Target, a glutamine cyclotransferase from Oceanimonas: MNRCSWWLWGMLWLSAPVAAVERLTVQVLEVLPHDINAFTQGLTWHDGQLFESTGLYGQSSLRRLSTRNGEADRQTRLSDSLFGEGVARVGEQLVQLTWREGLALVWRLPELELETAFSYEGEGWGLCFDGDSLWMSDGSATLQRRHPADFALQQRLTVRLQGRPQSRINDLACAGEYIYANVWKKAHILRIHKASGEVDGVIDAAPLLPLSGRVAHREAVLNGIAHNPDTGEFYLTGKWWPRLFRVRFVQASAAFANAEAGAVSAR

Starting binder, a nanobody (VHH): EVQLVESGGGLVQTGDSLRLSCAASGSISKIIMMAWFRQAPGKQRELVARVFSTGEIKYADFAKVRFTISRDTAKQTVYLQMSSLRPEDTAVYYCAVLINVDEYWGQGTQVTVSS

Computed backbone of the complex, before any changes:
């Protein structure tokens, strides 16, 4: 009696779990005016207001914006030799990076009066505060964790999407266990797990481009992310965009449903 | 109006010392930072040293050992003590001051170090 026991002891390939990357898109909740002349480099939310850092030598500024109508009700210019970059709120202060000047400017709230500055090495791009640490980008794949009191470097964290370093990390928003990042000259936003540097979500914000009213210029890119922790909502804008968007990030499968709903609304 | 007056430059020999000074005058509110920059012929302007209102000091790598920045807050004056000077230190040295949100520059003072 033939009983071939087919012992299929193939080599046990323990497939490592592939890190799941959630695909998201933007759901626009509100459209606000934004200064078309603003070269947006940083955006942060605090207590019903937005604070914006703008770049370009000779045009750099720090601005307080109303979330009601998007208008600046307070603005101060930087010296012509400073290029404004990311901005974050730490207590009663705003910390604003500069591009190549090695200075992080410290502003007193609510008046936006320059109080002091910190030094750092290299370029400054994005900045956010997670309630404990400042997180800084420099256009590489590296995020720097910095102490809020003296700006001392505490940690470097490599941002990776499916094992590959993700460079050109620009403006940042801290939200819970995540850092949300613009990617320079890309219309997507990375959701970065703060503890690991792994990207576990990619938000497609390309649908905002035709809605932006942006100038016809290759530098008129998506940049500026602020998070409202009270609602979980985000504010997005771009360089030379006359519009600012209050949004929710939603799964891309919901984007299929939203596209069908949009077709019905167009009727 | 704010004015910066630089002094202390000149022609010296290798191994000599110089002390540069820069006095700020006029309607001076809050000084955030005072700094020395230099520009050699055909080169970009570069930081030498800076001192912040907090007392923090930052030196360029080439300056850390041989140069000392200091300030006299009462006189609104920043100093650069340069020692063991070398021909490569030949440059125009500029004072820069950040007062509130405005940056001010001096006219520059020439330092020439001969072999």
């Amino acid at each position: 009696m033939n009983r071939c026991s087919w012992w299929l002891w193939g080599m046990l390939w323990l497939s490592a779990p592939v890190a799941a990357v959630e695909r998201l898109t933007v759901q626009v909740l509100e459209v606000l005016p934004h200064d078309i002349n603003a070269f947006t480099q940083g955006l942060t939310w605090h207590d019903g207001q937005l604070f914006e850092s703008t770049g370009l030598y000779g045009q750099s500024s720090l601005r307080r914006l109303s979330t009601r109508n998007g208008e600046a009700d307070r603005q101060t210019r930087l010296s012509d030799s400073l290029f404004g970059e990311g901005v974050a709120r730490v207590g009663e202060q705003l910390v604003q990076l500069t591009w190549r000047e090695g200075l992080a400017l410290v502003w007193r709230l609510p008046e936006l009066e320059l109080e002091t500055a910190f030094s750092y090495e290299g370029e400054g791009w994005g900045l956010c505060f997670d309630g404990d640490s400042l997180w800084m980008s420099d256009g590489s794949a590296t995020l720097q964790r910095r102490h809020p009191a003296d700006f001392a470097l505490q940690q470097r964290l490599t941002v990776r999407l499916q094992g590959r370093p993700q460079s050109r990390i620009n403006d940042l928003a801290c939200a819970g266990e995540y850092i949300y990042a613009n990617v320079w000259k890309k219309a997507h936003i990375l959701r970065i797990h703060k503890a690991s540097g792994e990207v576990d979500g990619v938000i497609d914000a390309a649908p905002l481009l035709p809605l932006s009213g942006r100038v016809a210029h290759r530098e008129a890119v998506l940049n500026g992310i602020a998070h409202n922790p009270d609602t979980g909502e985000f504010y997005l804008t771009g360089k030379w965009w006359p519009r600012l968007f209050r949004v929710r990030f939603v799964q891309a499968s919901a984007a299929f449903a939203n596209a069908e709903a949009g077709a019905v609304s167009a009727r | 109006e704010v004015q910066l007056v630089e002094s202390g430059g000149g022609l010296v020999q290798t191994g000599d010392s110089l002390r540069l000074s820069c006095a700020a005058s006029g309607s001076i509110s809050k000084i955030i930072m005072m700094a020395w920059f230099r520009q050699a012929p055909g080169k970009q302007r570069e930081l030498v040293a800076r001192v912040f209102s907090t007392g923090e000091i930052k030196y360029a790598d080439f300056a850390k050992v041989r140069f000392t920045i200091s300030r006299d807050t009462a006189k609104q004056t920043v100093y650069l003590q340069m020692s063991s000077l070398r021909p490569e230190d030949t440059a125009v040295y500029y004072c820069a001051v950040l007062i509130n949100v405005d940056e001010y520059w001096g006219q520059g003072t020439q330092v020439t170090v001969s072999s």

The site comprised the target's strand residues T76, R77, L103, L105, W107 and L114 through S119, bordered by loops carrying L78, S79, S81, L82, E101, G102, E121, A149 and D150. Numbering runs sequentially along each chain, with no antibody scheme. All structures and binding effects here were computed, and however believable, none was measured.

At the start, the binder's CDR1 rested K30 and I32 against the target's L114 to T116 stretch. CDR2 set F52 against target L103, A117 and S119, surrounded by polar contacts from R50, S53 and K58. CDR3 reached target S79, S81 and W107 through V101 and E103. Each design was built on the best so far, the incumbent, and compared with it.

With I32->T, predicted affinity decreased sharply. The binder's I32, in CDR1, had lain against target L114, E115 and T116, and the mutant could not be placed on the target with confidence. Threonine keeps the branched shape but is smaller and more polar, so the likely loss was nonpolar surface covering that strand.

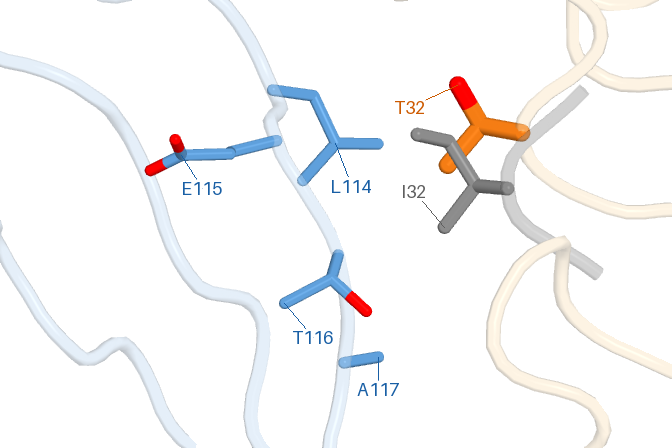
I32->T beside target L114 to A117, with the old side chain in gray, the new one in orange and the target's residues in blue. Each close-up shows one of several predicted models, with close polar atoms joined by dashes; some don't hold up in repeat predictions, and the text doesn't count them.

E56->L/V101->L ranked far lower than the starting binder, again without a reliable bound model. The binder's E56, in CDR2, had only grazed target A117 to S119. Its V101, in CDR3, had leaned on target W107 and made a backbone hydrogen bond with S79. A longer leucine might have disturbed that arrangement, but the two mutations could not be judged separately.

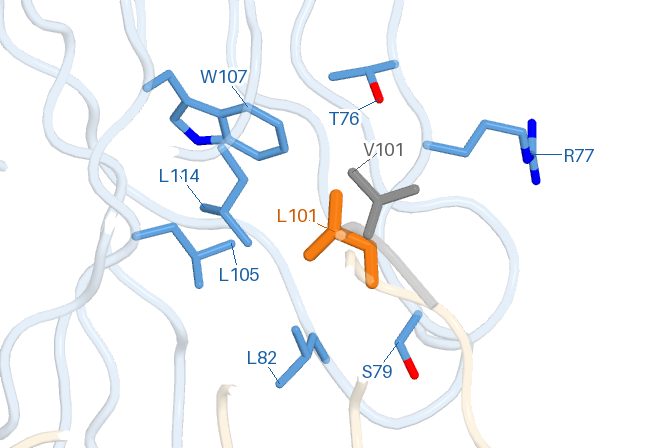
V101->L among target T76, R77, S79, L82, L105, W107 and L114.

The predicted effect of I32->T/R50->S was strongly negative, and no trustworthy complex emerged. The binder's R50, in CDR2, had hydrogen-bonded to the backbone of target E101 and G102 while resting on L103, a reach that serine lacks. Since I32->T had been so damaging alone, this said little about R50 itself.

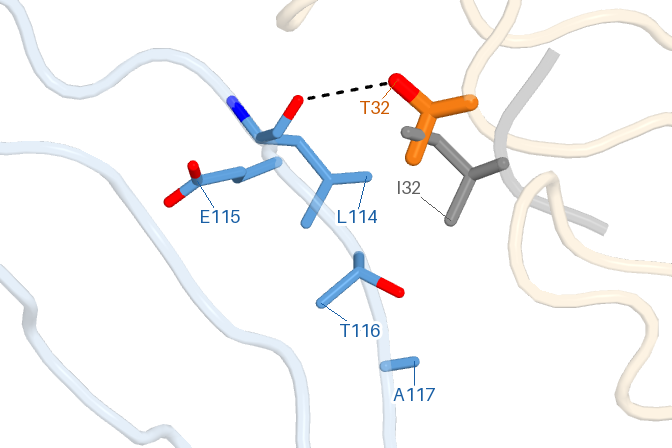
I32->T next to target L114, E115, T116 and A117.

E56->N left the ranking essentially unchanged. The glutamate had been marginal to target A117, F118 and S119, and the asparagine found no lasting partner. Simply removing this charge apparently bought nothing, and the starting binder remained the incumbent.

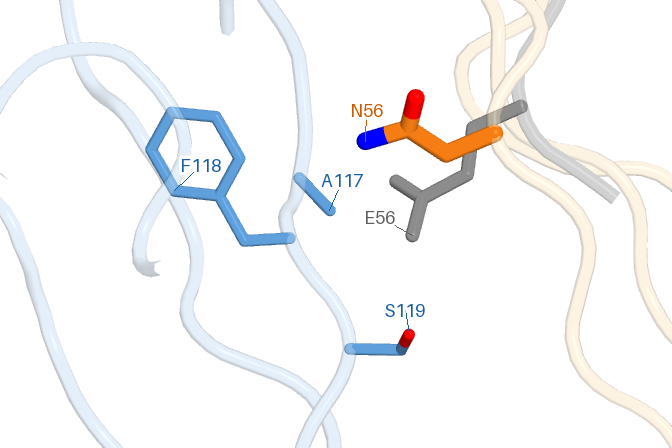
E56->N near target A117, F118 and S119.

For E56->R/E103->M, predicted affinity increased substantially, making this the new incumbent. The binder's R56 now lay against target F118 and D150. Arginine plausibly suited the spot, being long enough to reach the aromatic ring and opposite in charge to the aspartate. In CDR3, E103 had hydrogen-bonded to target S79 and S81, whereas M103 nestled against S81. Elsewhere, binder R50 gained a hydrogen bond to target S119 and framework W105 gained one to S81, while S53 lost its bond to T116. The credit belonged to the pair.

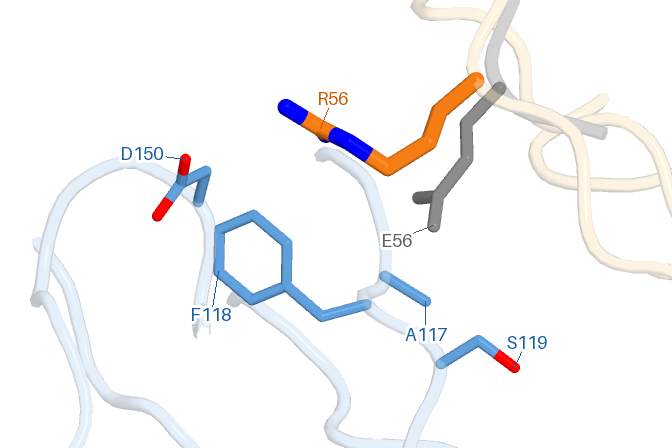
E56->R with target A117, F118, S119 and D150.

K58->E ranked far below that incumbent. The binder's K58, in CDR2, had rested on target S119 and formed a salt bridge with E121. Glutamate hydrogen-bonded to S119 but gave up the bridge, and presumably suffered from having another acid nearby. The damage spread: binder R50 lost its bond to S119, and both F52 and R56 came away from target F118.

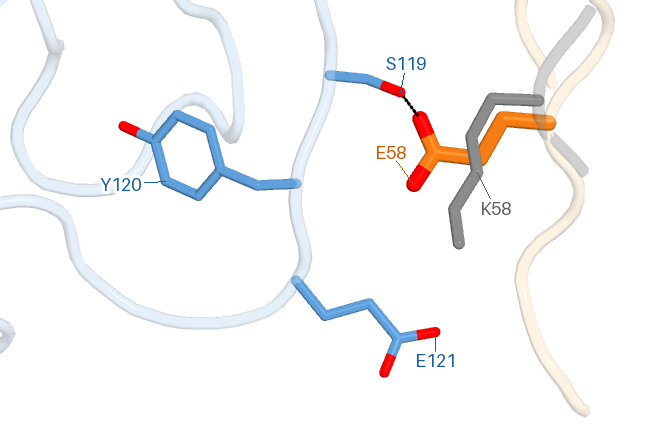
K58->E beside target S119, Y120 and E121.

K58->H/D102->E had a positive predicted effect, and both mutations were carried forward. The binder's H58 stayed against target S119 and replaced the salt bridge to E121 with a hydrogen bond. This suggested that a hydrogen-bond donor could serve here without a full positive charge. CDR3 position 102 only brushed target S79 with either acid, so histidine was the more obvious explanation, though it was never tested alone.

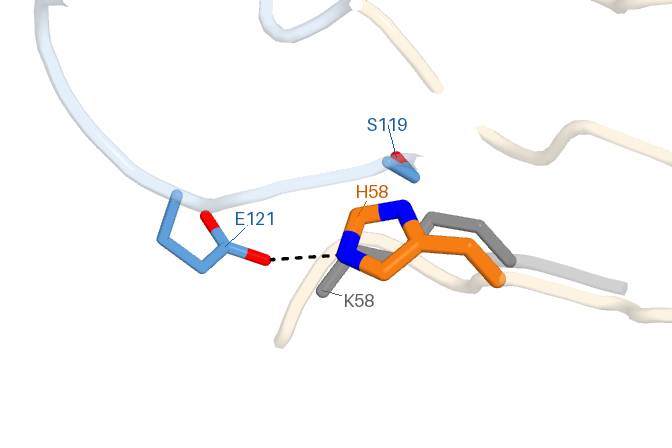
K58->H with target S119 and E121.

Predicted affinity decreased with K30->G/R56->D. The binder's K30 had lain along target E115 and R56 along F118, and neither replacement held a persistent contact. Binder F52 also lost target F118, and T54 lost T116. Glycine had no side chain to offer, and aspartate was short and matched nearby target D150 in charge, so either mutation could have contributed.

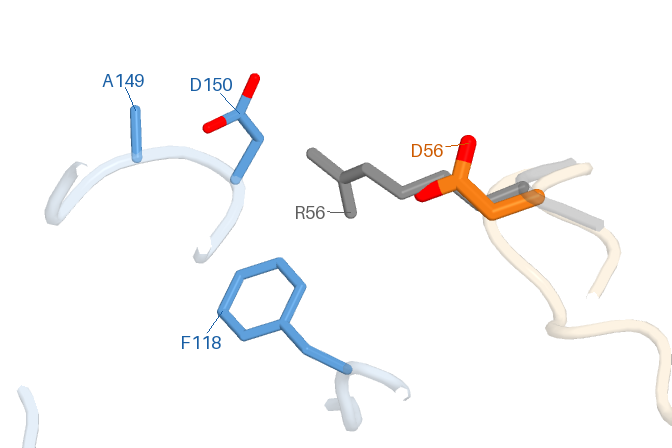
R56->D near target F118, A149 and D150.

H58->D/L98->F fell far down the ranking. In CDR3, phenylalanine actually improved on leucine's glancing contact, settling against target L82, L105 and L114. However, binder D58 bonded only to target S119 and lost E121, and CDR2 loosened: R50 left target L103, T54 left T116, and R56 left F118. The resemblance to K58->E pointed to the acid, leaving the value of F98 unresolved.

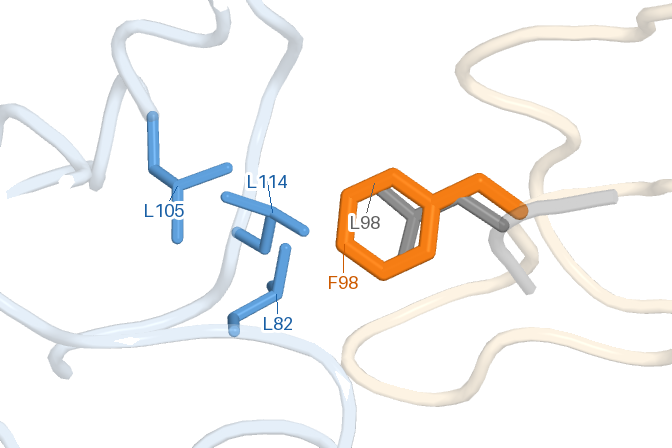
L98->F against target L82, L105 and L114.

The predicted effect of K30->R was neutral, so the incumbent kept its lysine. The binder's K30 had rested on target E115, while arginine hydrogen-bonded to the backbone of L114 and E115. Either long, basic side chain seemed acceptable, and the new bonds brought no evident benefit.

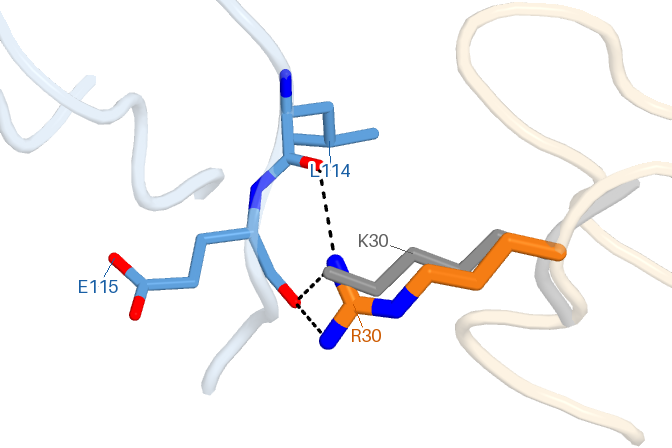
K30->R beside target L114 and E115.

M103->T ranked lower than the incumbent. Both binder residues made a backbone hydrogen bond to target S79, but threonine exchanged methionine's packing against S81 for hydrogen bonds to S79 and S81. The original glutamate had also bonded to these serines. A reasonable inference was that covering this loop was worth more than polar bonds, which must compete with water.

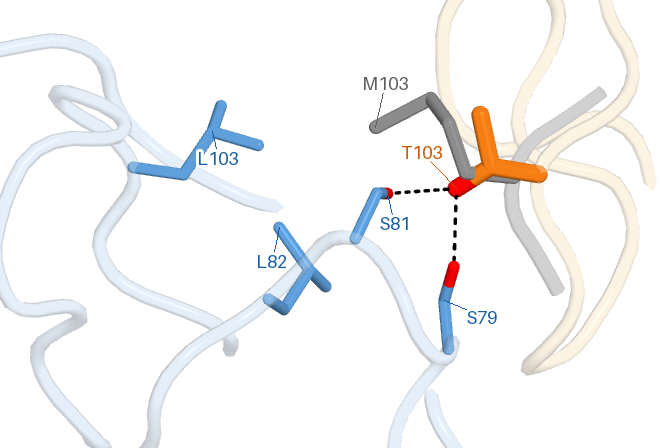
M103->T with target S79, S81, L82 and L103.

S53->N increased predicted affinity and became the incumbent. By this stage the binder's S53, in CDR2, was hardly touching target E115 and T116. Asparagine hydrogen-bonded to the E115 backbone and to T116, and also sat snugly against T116. Its longer reach and its amide, which both donates and accepts hydrogen bonds, probably bridged a gap that serine left open.

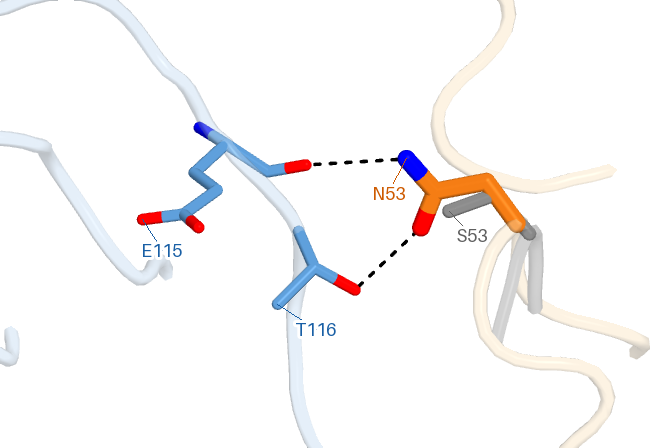
S53->N beside target E115 and T116.

N53->T/E102->W produced a large drop in predicted affinity. The binder's T53 kept none of asparagine's contacts with target E115 and T116, consistent with a short hydroxyl side chain failing to reach. W102, for all its bulk, merely skimmed target S79, as glutamate had. The visible loss was at position 53, but a cost from tryptophan could not be excluded.

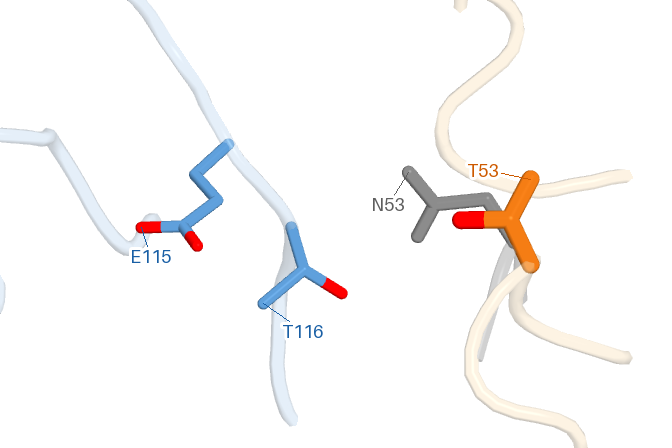
N53->T near target E115 and T116.

With L98->I/V101->L, the predicted effect was negative. Binder position 98 stayed peripheral, its faint contacts shifting from target L105 and L114 to L103 and L114. Binder V101 had fitted against target T76, W107 and L114 while bonding backbone to backbone with S79. Leucine retained T76 and W107 but lost L114 and that bond. Valine's compact shape probably let the loop sit closer, although both designs containing L101 carried another mutation.

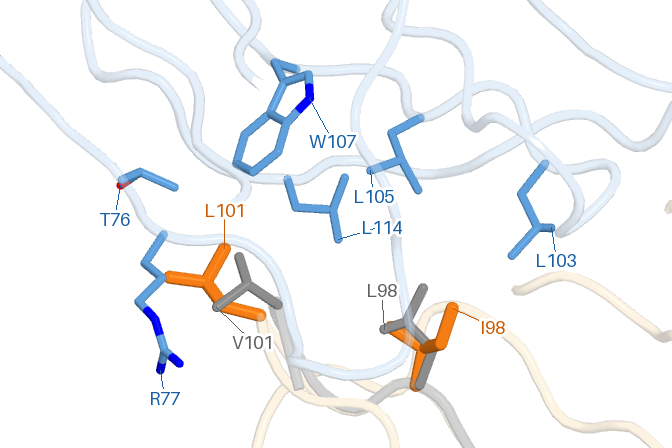
L98->I/V101->L among target T76, R77, L103, L105, W107 and L114.

The best design overall was S53->N/E56->R/K58->H/D102->E/E103->M, which ranked far higher than the start and had a confidently modelled interface. Its sequence was: EVQLVESGGGLVQTGDSLRLSCAASGSISKIIMMAWFRQAPGKQRELVARVFNTGRIHYADFAKVRFTISRDTAKQTVYLQMSSLRPEDTAVYYCAVLINVEMYWGQGTQVTVSS

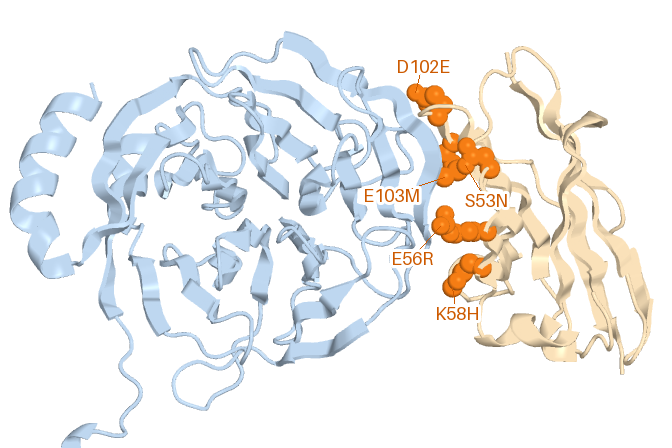
The whole final complex, with the target in pale blue, the binder in pale orange and the side chains that differ from the start as orange spheres.

Taken together, the predictions favored a binder that covered the target's L114 to S119 strand with nonpolar side chains and well-placed polar ones. That meant isoleucine at binder 32, asparagine at 53 to reach target E115 and T116, and lysine or arginine at 30. Binder F52 and R50 lay across target L103 and S119 in the best model, though neither was tested alone. Toward target F118, D150 and E121, the preferred design had arginine at 56 and histidine at 58. In CDR3, the predictions favored compact valine at 101 against target W107, with its backbone bond to S79 intact, and methionine at 103 over S81.

The clearest things to avoid were threonine at binder 32 and an acid at 58, followed by threonine at 103. Aspartate at 56, threonine at 53 and leucine at 101 were also suspect, on evidence from paired mutations. Extra hydrogen bonds or hydrophobic contacts did not by themselves guarantee higher predicted affinity.